# Side-chain swaps in a minibinder against a bacterial recombinase

The target is a bacterial site-specific recombinase of the phage integrase family, or possibly one domain of it. The site combines helical surface with neighbouring loops and a stretch of strand, and the design facing it is a helical minibinder of 94 residues.

Target sequence: MRQLRDDTHLILDGEVRVYRRERSKRWQAAFVINGHTIRISTGKRDLAEAKEYARETFLEYKFRHKNDLPVVTKKFSDVAKLAIADMRKQLDAGLGRKVFADYIVCIERYLIPFFGAQYVTTIDYEKVQQFYEWRREKMGREPKASTLNTHNSAMNRVFEEAVARGFLAHKNVPLLVNRGEKSERRPDFTREEYATMIRKMPSWITKGKTG

Starting binder sequence: MTEKEKELLEFAKHIKKKTKENIEGTPDIQKEFVELQKEFINLVEKGKANKKSLKELIQKLENNLEDSEKASREFILAQDTTYQIVKQFLKGAE

In silico complex, binder last:
Amino acid sequence: MRQLRDDTHLILDGEVRVYRRERSKRWQAAFVINGHTIRISTGKRDLAEAKEYARETFLEYKFRHKNDLPVVTKKFSDVAKLAIADMRKQLDAGLGRKVFADYIVCIERYLIPFFGAQYVTTIDYEKVQQFYEWRREKMGREPKASTLNTHNSAMNRVFEEAVARGFLAHKNVPLLVNRGEKSERRPDFTREEYATMIRKMPSWITKGKTG
Amino acid sequence: MTEKEKELLEFAKHIKKKTKENIEGTPDIQKEFVELQKEFINLVEKGKANKKSLKELIQKLENNLEDSEKASREFILAQDTTYQIVKQFLKGAE
């Protein structure tokens, strides 16, 4: 469908679309970063200013992505809710692992209460260690090793969701270790987990991000 | 400094400039909101609050809210970005 009005413009060889709805006073921009379509308001009523804003923003977002800088900032609770919704959708469709129910319980009971108000990009190794101590106190006893592994897997599901949606660079995912593991720093969700996650995602997410 | 660190520093300078512009523009967003509050009160007090004038005011309020949300989001993103850049420099100093 082609519109005859001056409501859609392409710049940077079609990589950036600057548009507005009929009768809208402000221009919007759309472009793709890491397989995600990003839509923003330019805040501009003048087309030339809107194009310049859109160009600068696109180049900035590309730089952010390339350099492991945040493109969008999201709270852990917001990402967790997305991960829960995805796992519930898979369970309802008969595709999910039975353990997803355990992951959802962990996320809601332990992860959101501790991390929920924190921005996902600020959760580093030290914050995870603080969570382990807080959880131990909240539970009132030493948890089983299987419980610790389930909780780490649930936490990884949230970080994987953040990575898949462009809220967190893969490099910034904190290392999760359990008691008794050797300190080789080899998280279980490495390339194999990302490959599986990418295969289950919409095609716009499957651009080759992985090494 | 490495070439990556030089690029990150120039980006940090860019972010600092954008943050300053954001801060300088925020009072205008707030002043516009106060003027919209006055516009509403005036319309009601003068008996000019009708479907057309109220719908126009709602659109102005929605645009003002969008501007405020964008300014807030951009400021938080600048904080997060600077934090991450500093962490990358820290890693290189180790």

All structures and outcomes here are computed from models of the interface, not measured. Each trial makes one swap in the binder and is compared with the parent, the best design up to that point.

## Trial 1: F to N at position 11

Problem: The binder's first helix receives an F to N swap at position 11. Is predicted binding diminished?

Solution: Yes, it is diminished. In the parent, F11 nestles against the target's E60, F63, R64 and L69. With N11, the model cannot place the binder reliably. A small polar amide is probably a poor substitute for a broad ring among these nonpolar groups and long side chains. F11 stays.

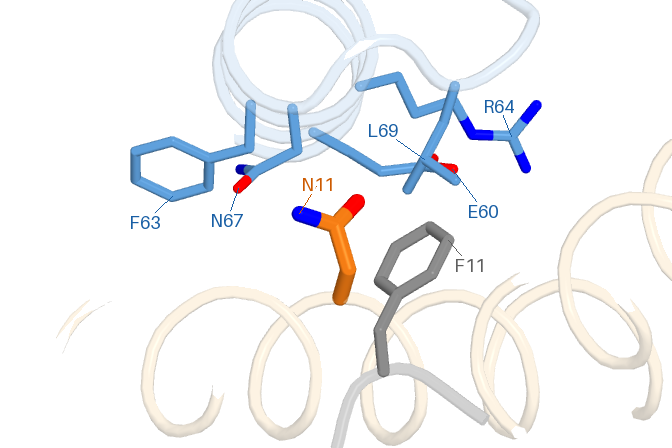
F to N at position 11 beside target E60, F63, R64, N67 and L69, with the old side chain gray, the new one orange and target residues blue. Each close-up shows one of several predicted models, with close polar atoms joined by dashes; only those that persist from model to model count as bonds in the text.

## Trial 2: Q to S at position 84

Problem: With Q to S at position 84, in the fourth helix, is the binder expected to bind worse?

Solution: No, about equally. Q84 rests on target P70 and hydrogen-bonds to the backbone of target T121, whereas the shorter S84 only grazes target D68, L69 and P70. Binder D80 also loses its hydrogen bond to T121. New contacts, from binder K70 to target Y53 and binder R73 to target Y119, may compensate. The parent is kept.

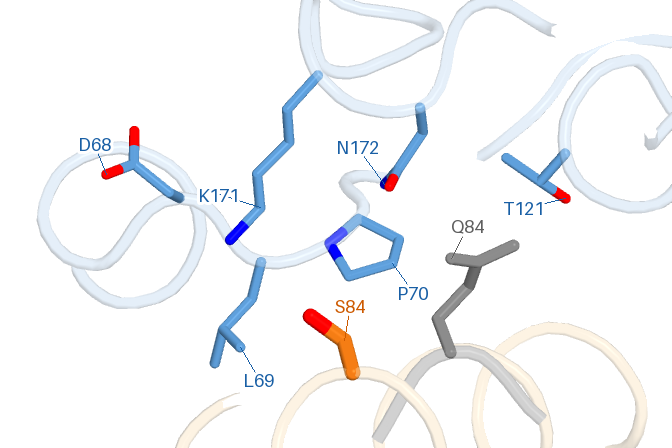
Q to S at position 84, with target D68, L69, P70, T121, K171 and N172.

## Trial 3: K to R at position 4

Problem: Does K to R at position 4, in the first helix, give a variant predicted to bind less well than the parent?

Solution: No, about as well. K4 sits near the like charge of target K171. R4 instead forms a salt bridge with target D68 and hydrogen-bonds to target N67, including its backbone. These contacts look attractive, but polar groups near a helix end may be served almost as well by water. The swap is not carried forward.

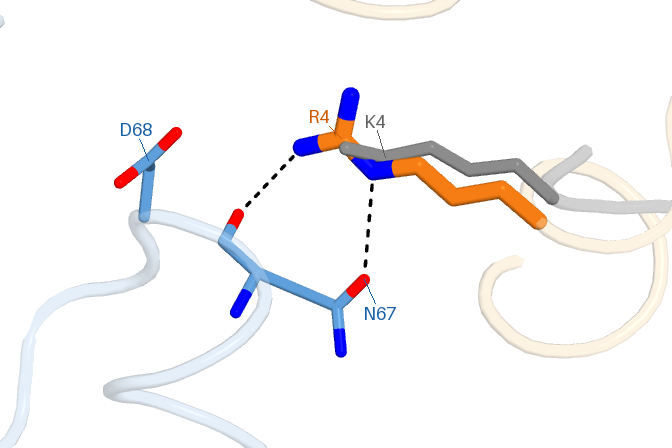
K to R at position 4, with target N67 and D68 and the old binder laid onto the new pose.

## Trial 4: D to Q at position 67

Problem: In the third helix, does D to Q at position 67 diminish modelled binding?

Solution: Yes, it does. Binder D67 forms a salt bridge with target R26, and the Q67 variant has no dependable docking arrangement. Glutamine can make hydrogen bonds but is longer and uncharged, which suggests that pairing a short acid with the arginine matters. D67 is retained.

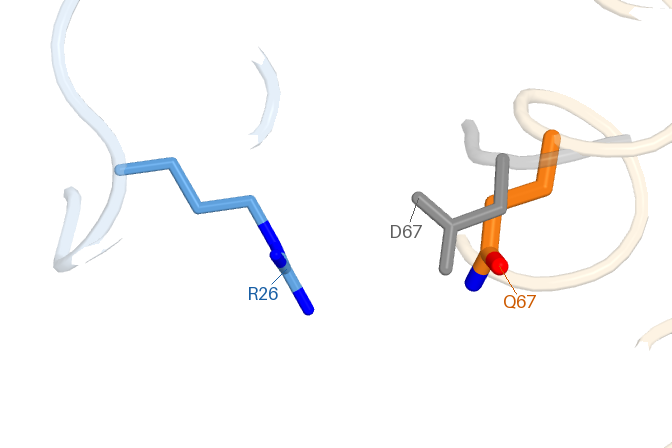
D to Q at position 67, with target R26.

## Trial 5: A to M at position 71

Problem: The loop before the fourth helix receives A to M at position 71. Is this variant expected to bind worse?

Solution: No, far better. A71 has no consistent contact with the target, while M71 reaches target S41, on a strand. The binder also repositions: its K4 touches and hydrogen-bonds to target N67, and its H14 settles against target E60. It gives up the contacts of its L8 and Q88 with N67, and the hydrogen bond from its K70 to target Y53.

The long, flexible methionine plausibly fills space that alanine leaves empty, though the new seating may contribute too. This variant becomes the parent.

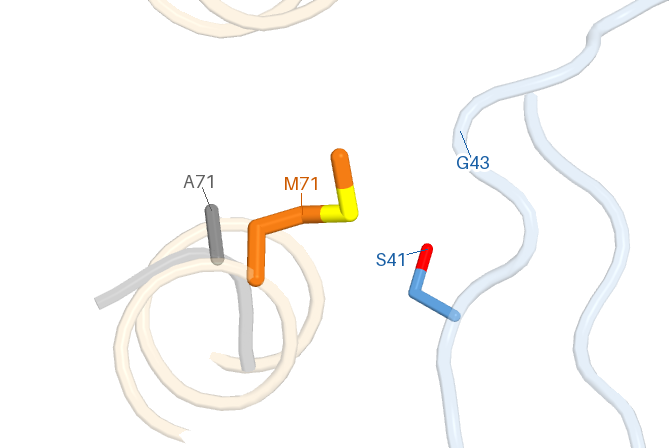
A to M at position 71, with target S41 and G43 and the old binder laid onto the new pose.

## Trial 6: H to G at position 14

Problem: After H to G at position 14, in the first helix, does the modelled binder hold the target less well?

Solution: No, about as well. H14 lies against target E60, and glycine, having no side chain, makes no lasting contact. The histidine's contribution therefore seems modest. With nothing gained, the parent keeps H14.

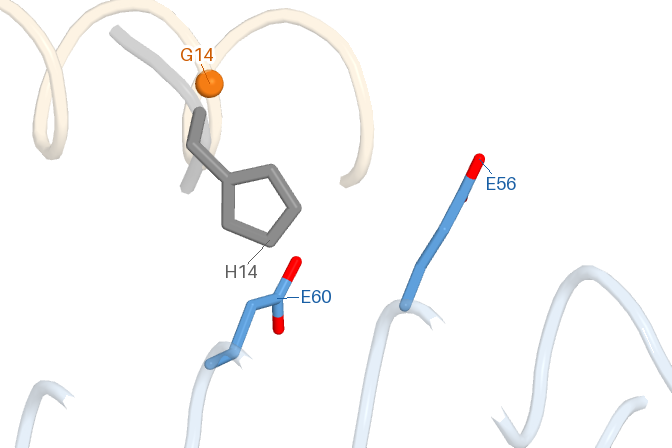
H to G at position 14, with target E56 and E60.

## Trial 7: Q to V at position 84

Problem: Is predicted binding diminished by Q to V at position 84, in the fourth helix?

Solution: Yes, diminished. V84 touches target L69 and P70 but cannot reproduce the hydrogen bond from Q84 to the backbone of target T121. The binder moves, bringing its L8 against target N67 and L69 and its K70 against target T42, while its K4 leaves N67 and its H14 loses close contact with target E60.

Serine also gives up that hydrogen bond without an evident cost, albeit in an earlier parent. Valine's branched, nonpolar shape, which also suits helices poorly, may thus be the greater difficulty. The swap is dropped.

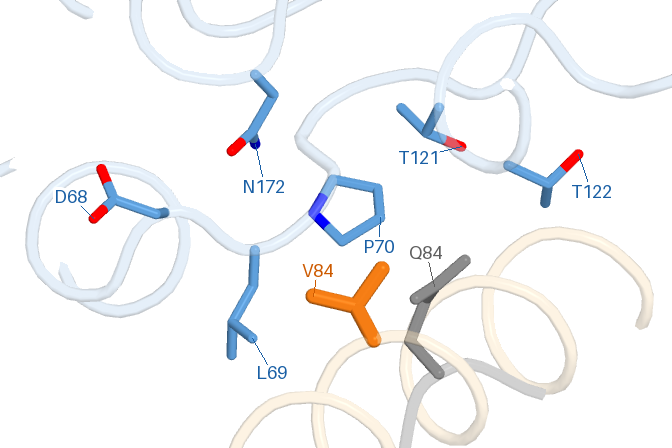
Q to V at position 84, with target D68, L69, P70, T121, T122 and N172.

## Trial 8: Y to H at position 83

Problem: With Y to H at position 83, in the fourth helix, is the binder expected to bind worse?

Solution: Yes, far worse. Y83 leans on target T122, and with H83 the binder's placement becomes uncertain. Histidine keeps an aromatic ring, but a smaller and more polar one that may cover the threonine poorly. Y83 remains.

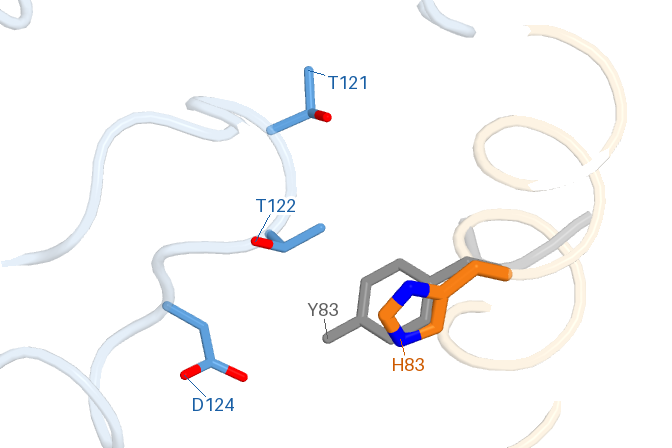
Y to H at position 83, with target T121, T122 and D124 and the variant laid onto the parent's pose.

## Trial 9: Y to N at position 83

Problem: Does Y to N at position 83 yield a variant predicted to bind less well than the parent?

Solution: Yes, much less well. The tyrosine that meets target T122 is gone, and again no trustworthy complex emerges. Histidine and asparagine can both hydrogen-bond, so the likely missing ingredient is tyrosine's size and broad ring surface. The parent stands.

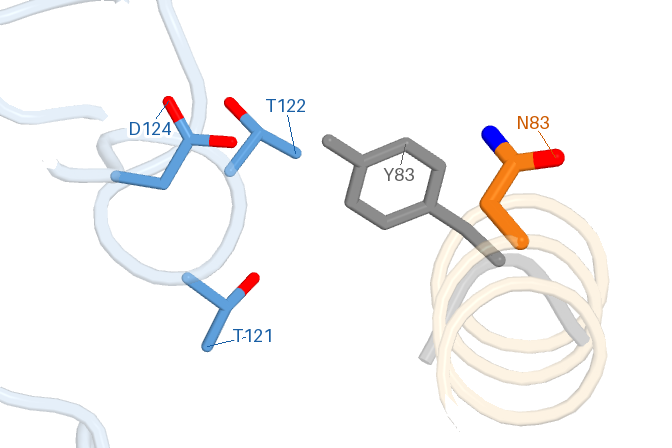
Y to N at position 83, with target T121, T122 and D124 and the variant laid onto the parent's pose.

## Trial 10: D to H at position 67

Problem: Is computed binding diminished by D to H at position 67, in the third helix?

Solution: Yes, greatly. In this parent, binder D67 lies against target R26, forms a salt bridge with it and hydrogen-bonds to target Q28 and S41. The H67 variant cannot be docked with any assurance. Like glutamine, histidine adds bulk and removes the negative charge, and either change could upset this polar network. D67 is kept.

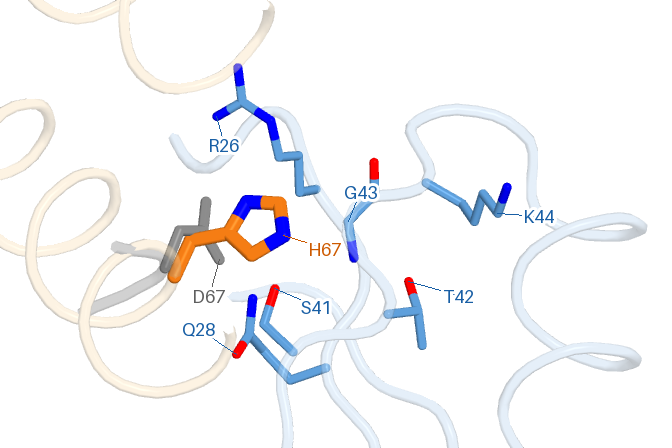
D to H at position 67, with target R26, Q28, S41, T42, G43 and K44 and the variant laid onto the parent's pose.

## Trial 11: I to V at position 29

Problem: The second helix receives I to V at position 29. Is this variant expected to bind worse?

Solution: No, about equally. Both side chains touch target R26, so isoleucine's extra carbon appears dispensable. Binder K70 picks up a hydrogen bond to target Y19 without a clear benefit. I29 stays.

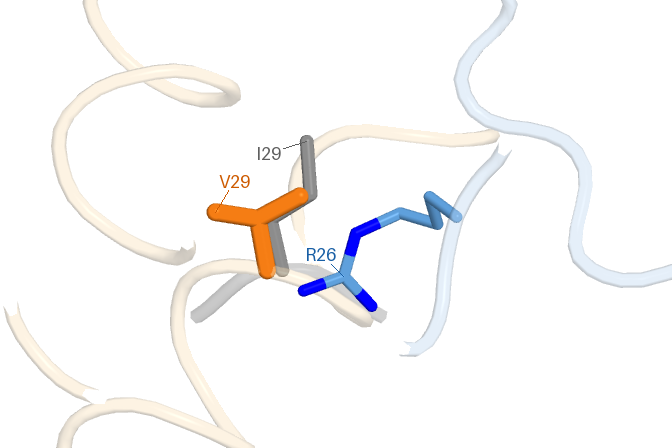
I to V at position 29, with target R26.

## Trial 12: H to Y at position 14

Problem: With H to Y at position 14, in the first helix, is the variant predicted to bind less well?

Solution: Yes, far less well. H14 fits against target E60, but with Y14 the model finds no convincing placement. Since glycine is tolerated here, losing histidine is unlikely to be the cause. More probably the larger ring lacks room. The swap is discarded.

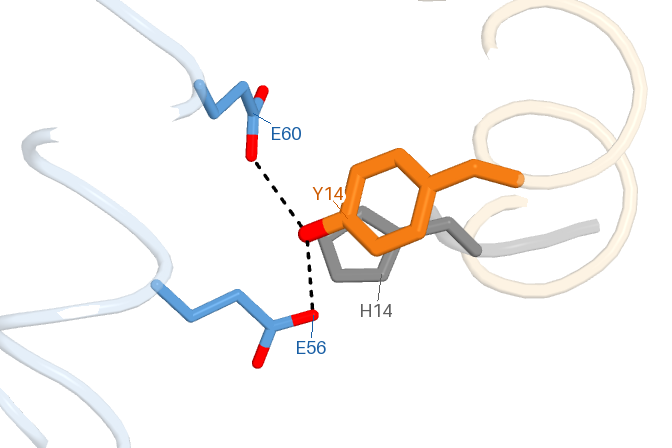
H to Y at position 14, with target E56 and E60.

## Trial 13: D to L at position 80

Problem: Does D to L at position 80, in the fourth helix, diminish predicted binding?

Solution: No, it greatly enhances it. D80 touches target P70 and hydrogen-bonds to target T73 and T121. L80 trades those bonds for nonpolar contact with target P70, T73 and Y119. As the binder resettles, its L77 reaches T73, its Q84 reaches target L69, and its Q88 regains a hydrogen bond to the backbone of target N67. Binder K4 loses its hydrogen bond to N67, and binder K18 leaves target Y53 and T57.

Burying an acid means stripping away its water, a cost that hydrogen bonds may not repay. Leucine likely suits this patch of rings and methyl groups better. This variant becomes the parent.

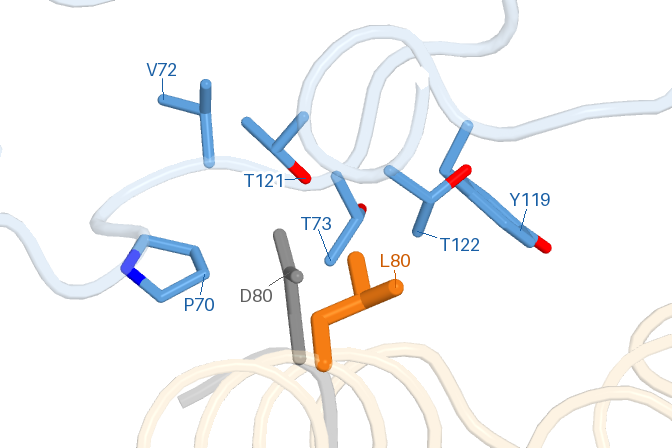
D to L at position 80, with target P70, V72, T73, Y119, T121 and T122.

## Trial 14: K to F at position 91

Problem: Near the end of the fourth helix, is K to F at position 91 expected to make binding worse?

Solution: Yes, far worse. K91 has no persistent contact with the target, yet the F91 variant loses a well-defined docking position. The contacts do not explain this result. K91 is retained.

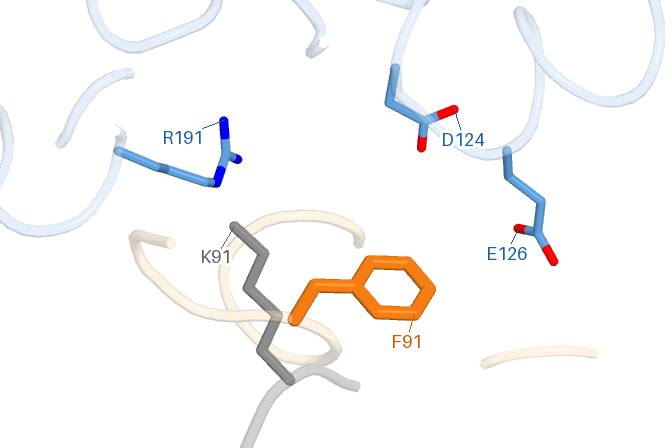
K to F at position 91, with target D124, E126 and R191 and the variant laid onto the parent's pose.

## Trial 15: Q to H at position 84

Problem: Does Q to H at position 84, in the fourth helix, give a variant predicted to bind less well than the parent?

Solution: No, it is predicted to bind better. In this parent, Q84 touches target L69 and P70 but no longer hydrogen-bonds to target T121. H84 lies against P70 and T121 and hydrogen-bonds to T121, including its backbone, while binder L77 loses contact with target V72. Histidine seems to succeed by combining a flat surface with polar atoms, a pairing that neither serine nor valine offers. The swap is carried forward.

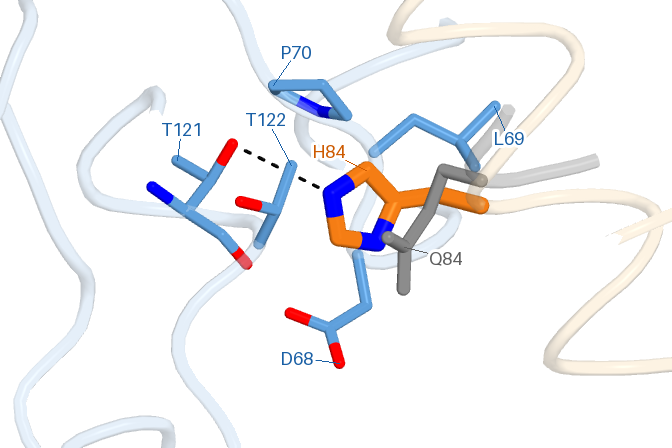
Q to H at position 84, with target D68, L69, P70, T121 and T122.

## The resulting design

The best design carries A to M at position 71, D to L at position 80 and Q to H at position 84. It is predicted to bind far better than the starting binder, with a confidently modelled interface.

Final binder sequence: MTEKEKELLEFAKHIKKKTKENIEGTPDIQKEFVELQKEFINLVEKGKANKKSLKELIQKLENNLEDSEKMSREFILAQLTTYHIVKQFLKGAE

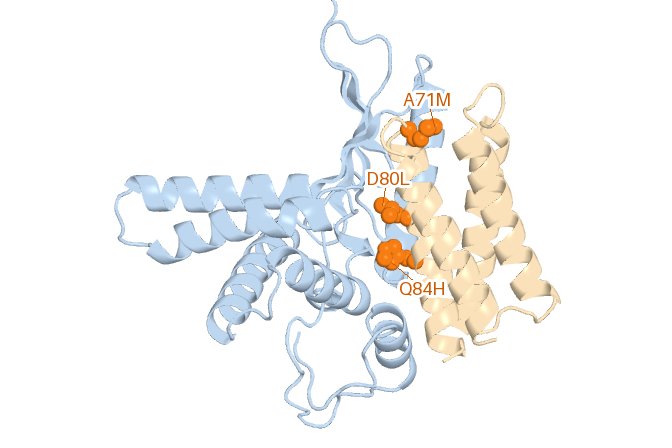
The whole final complex, with the target pale blue, the binder pale orange and the side chains that differ from the start as orange spheres.

## What this target wants from a binder

The predictions favor an interface carried by the binder's first and fourth helices. The first supplies a large nonpolar ring, F11, against target E60, F63, R64 and L69. The fourth supplies L80 against target T73 and Y119, a full-sized aromatic Y83 against target T122, and a hydrogen-bonding ring, H84, at target P70 and T121. Binder I76, L77 and I85 extend this nonpolar face, though no trial tests them.

The models also favor methionine over alanine at binder position 71 and a short acid at position 67. Neither is among the final design's main contacts, so their roles at target S41 and R26 rest on earlier poses.

They disfavor small polar replacements at binder positions 11 and 83, glutamine or histidine at 67, aspartate at 80, valine at 84, and bulky rings such as tyrosine at 14 or phenylalanine at 91. Extra polar contacts at position 4 and trimming at 14 or 29 make little predicted difference.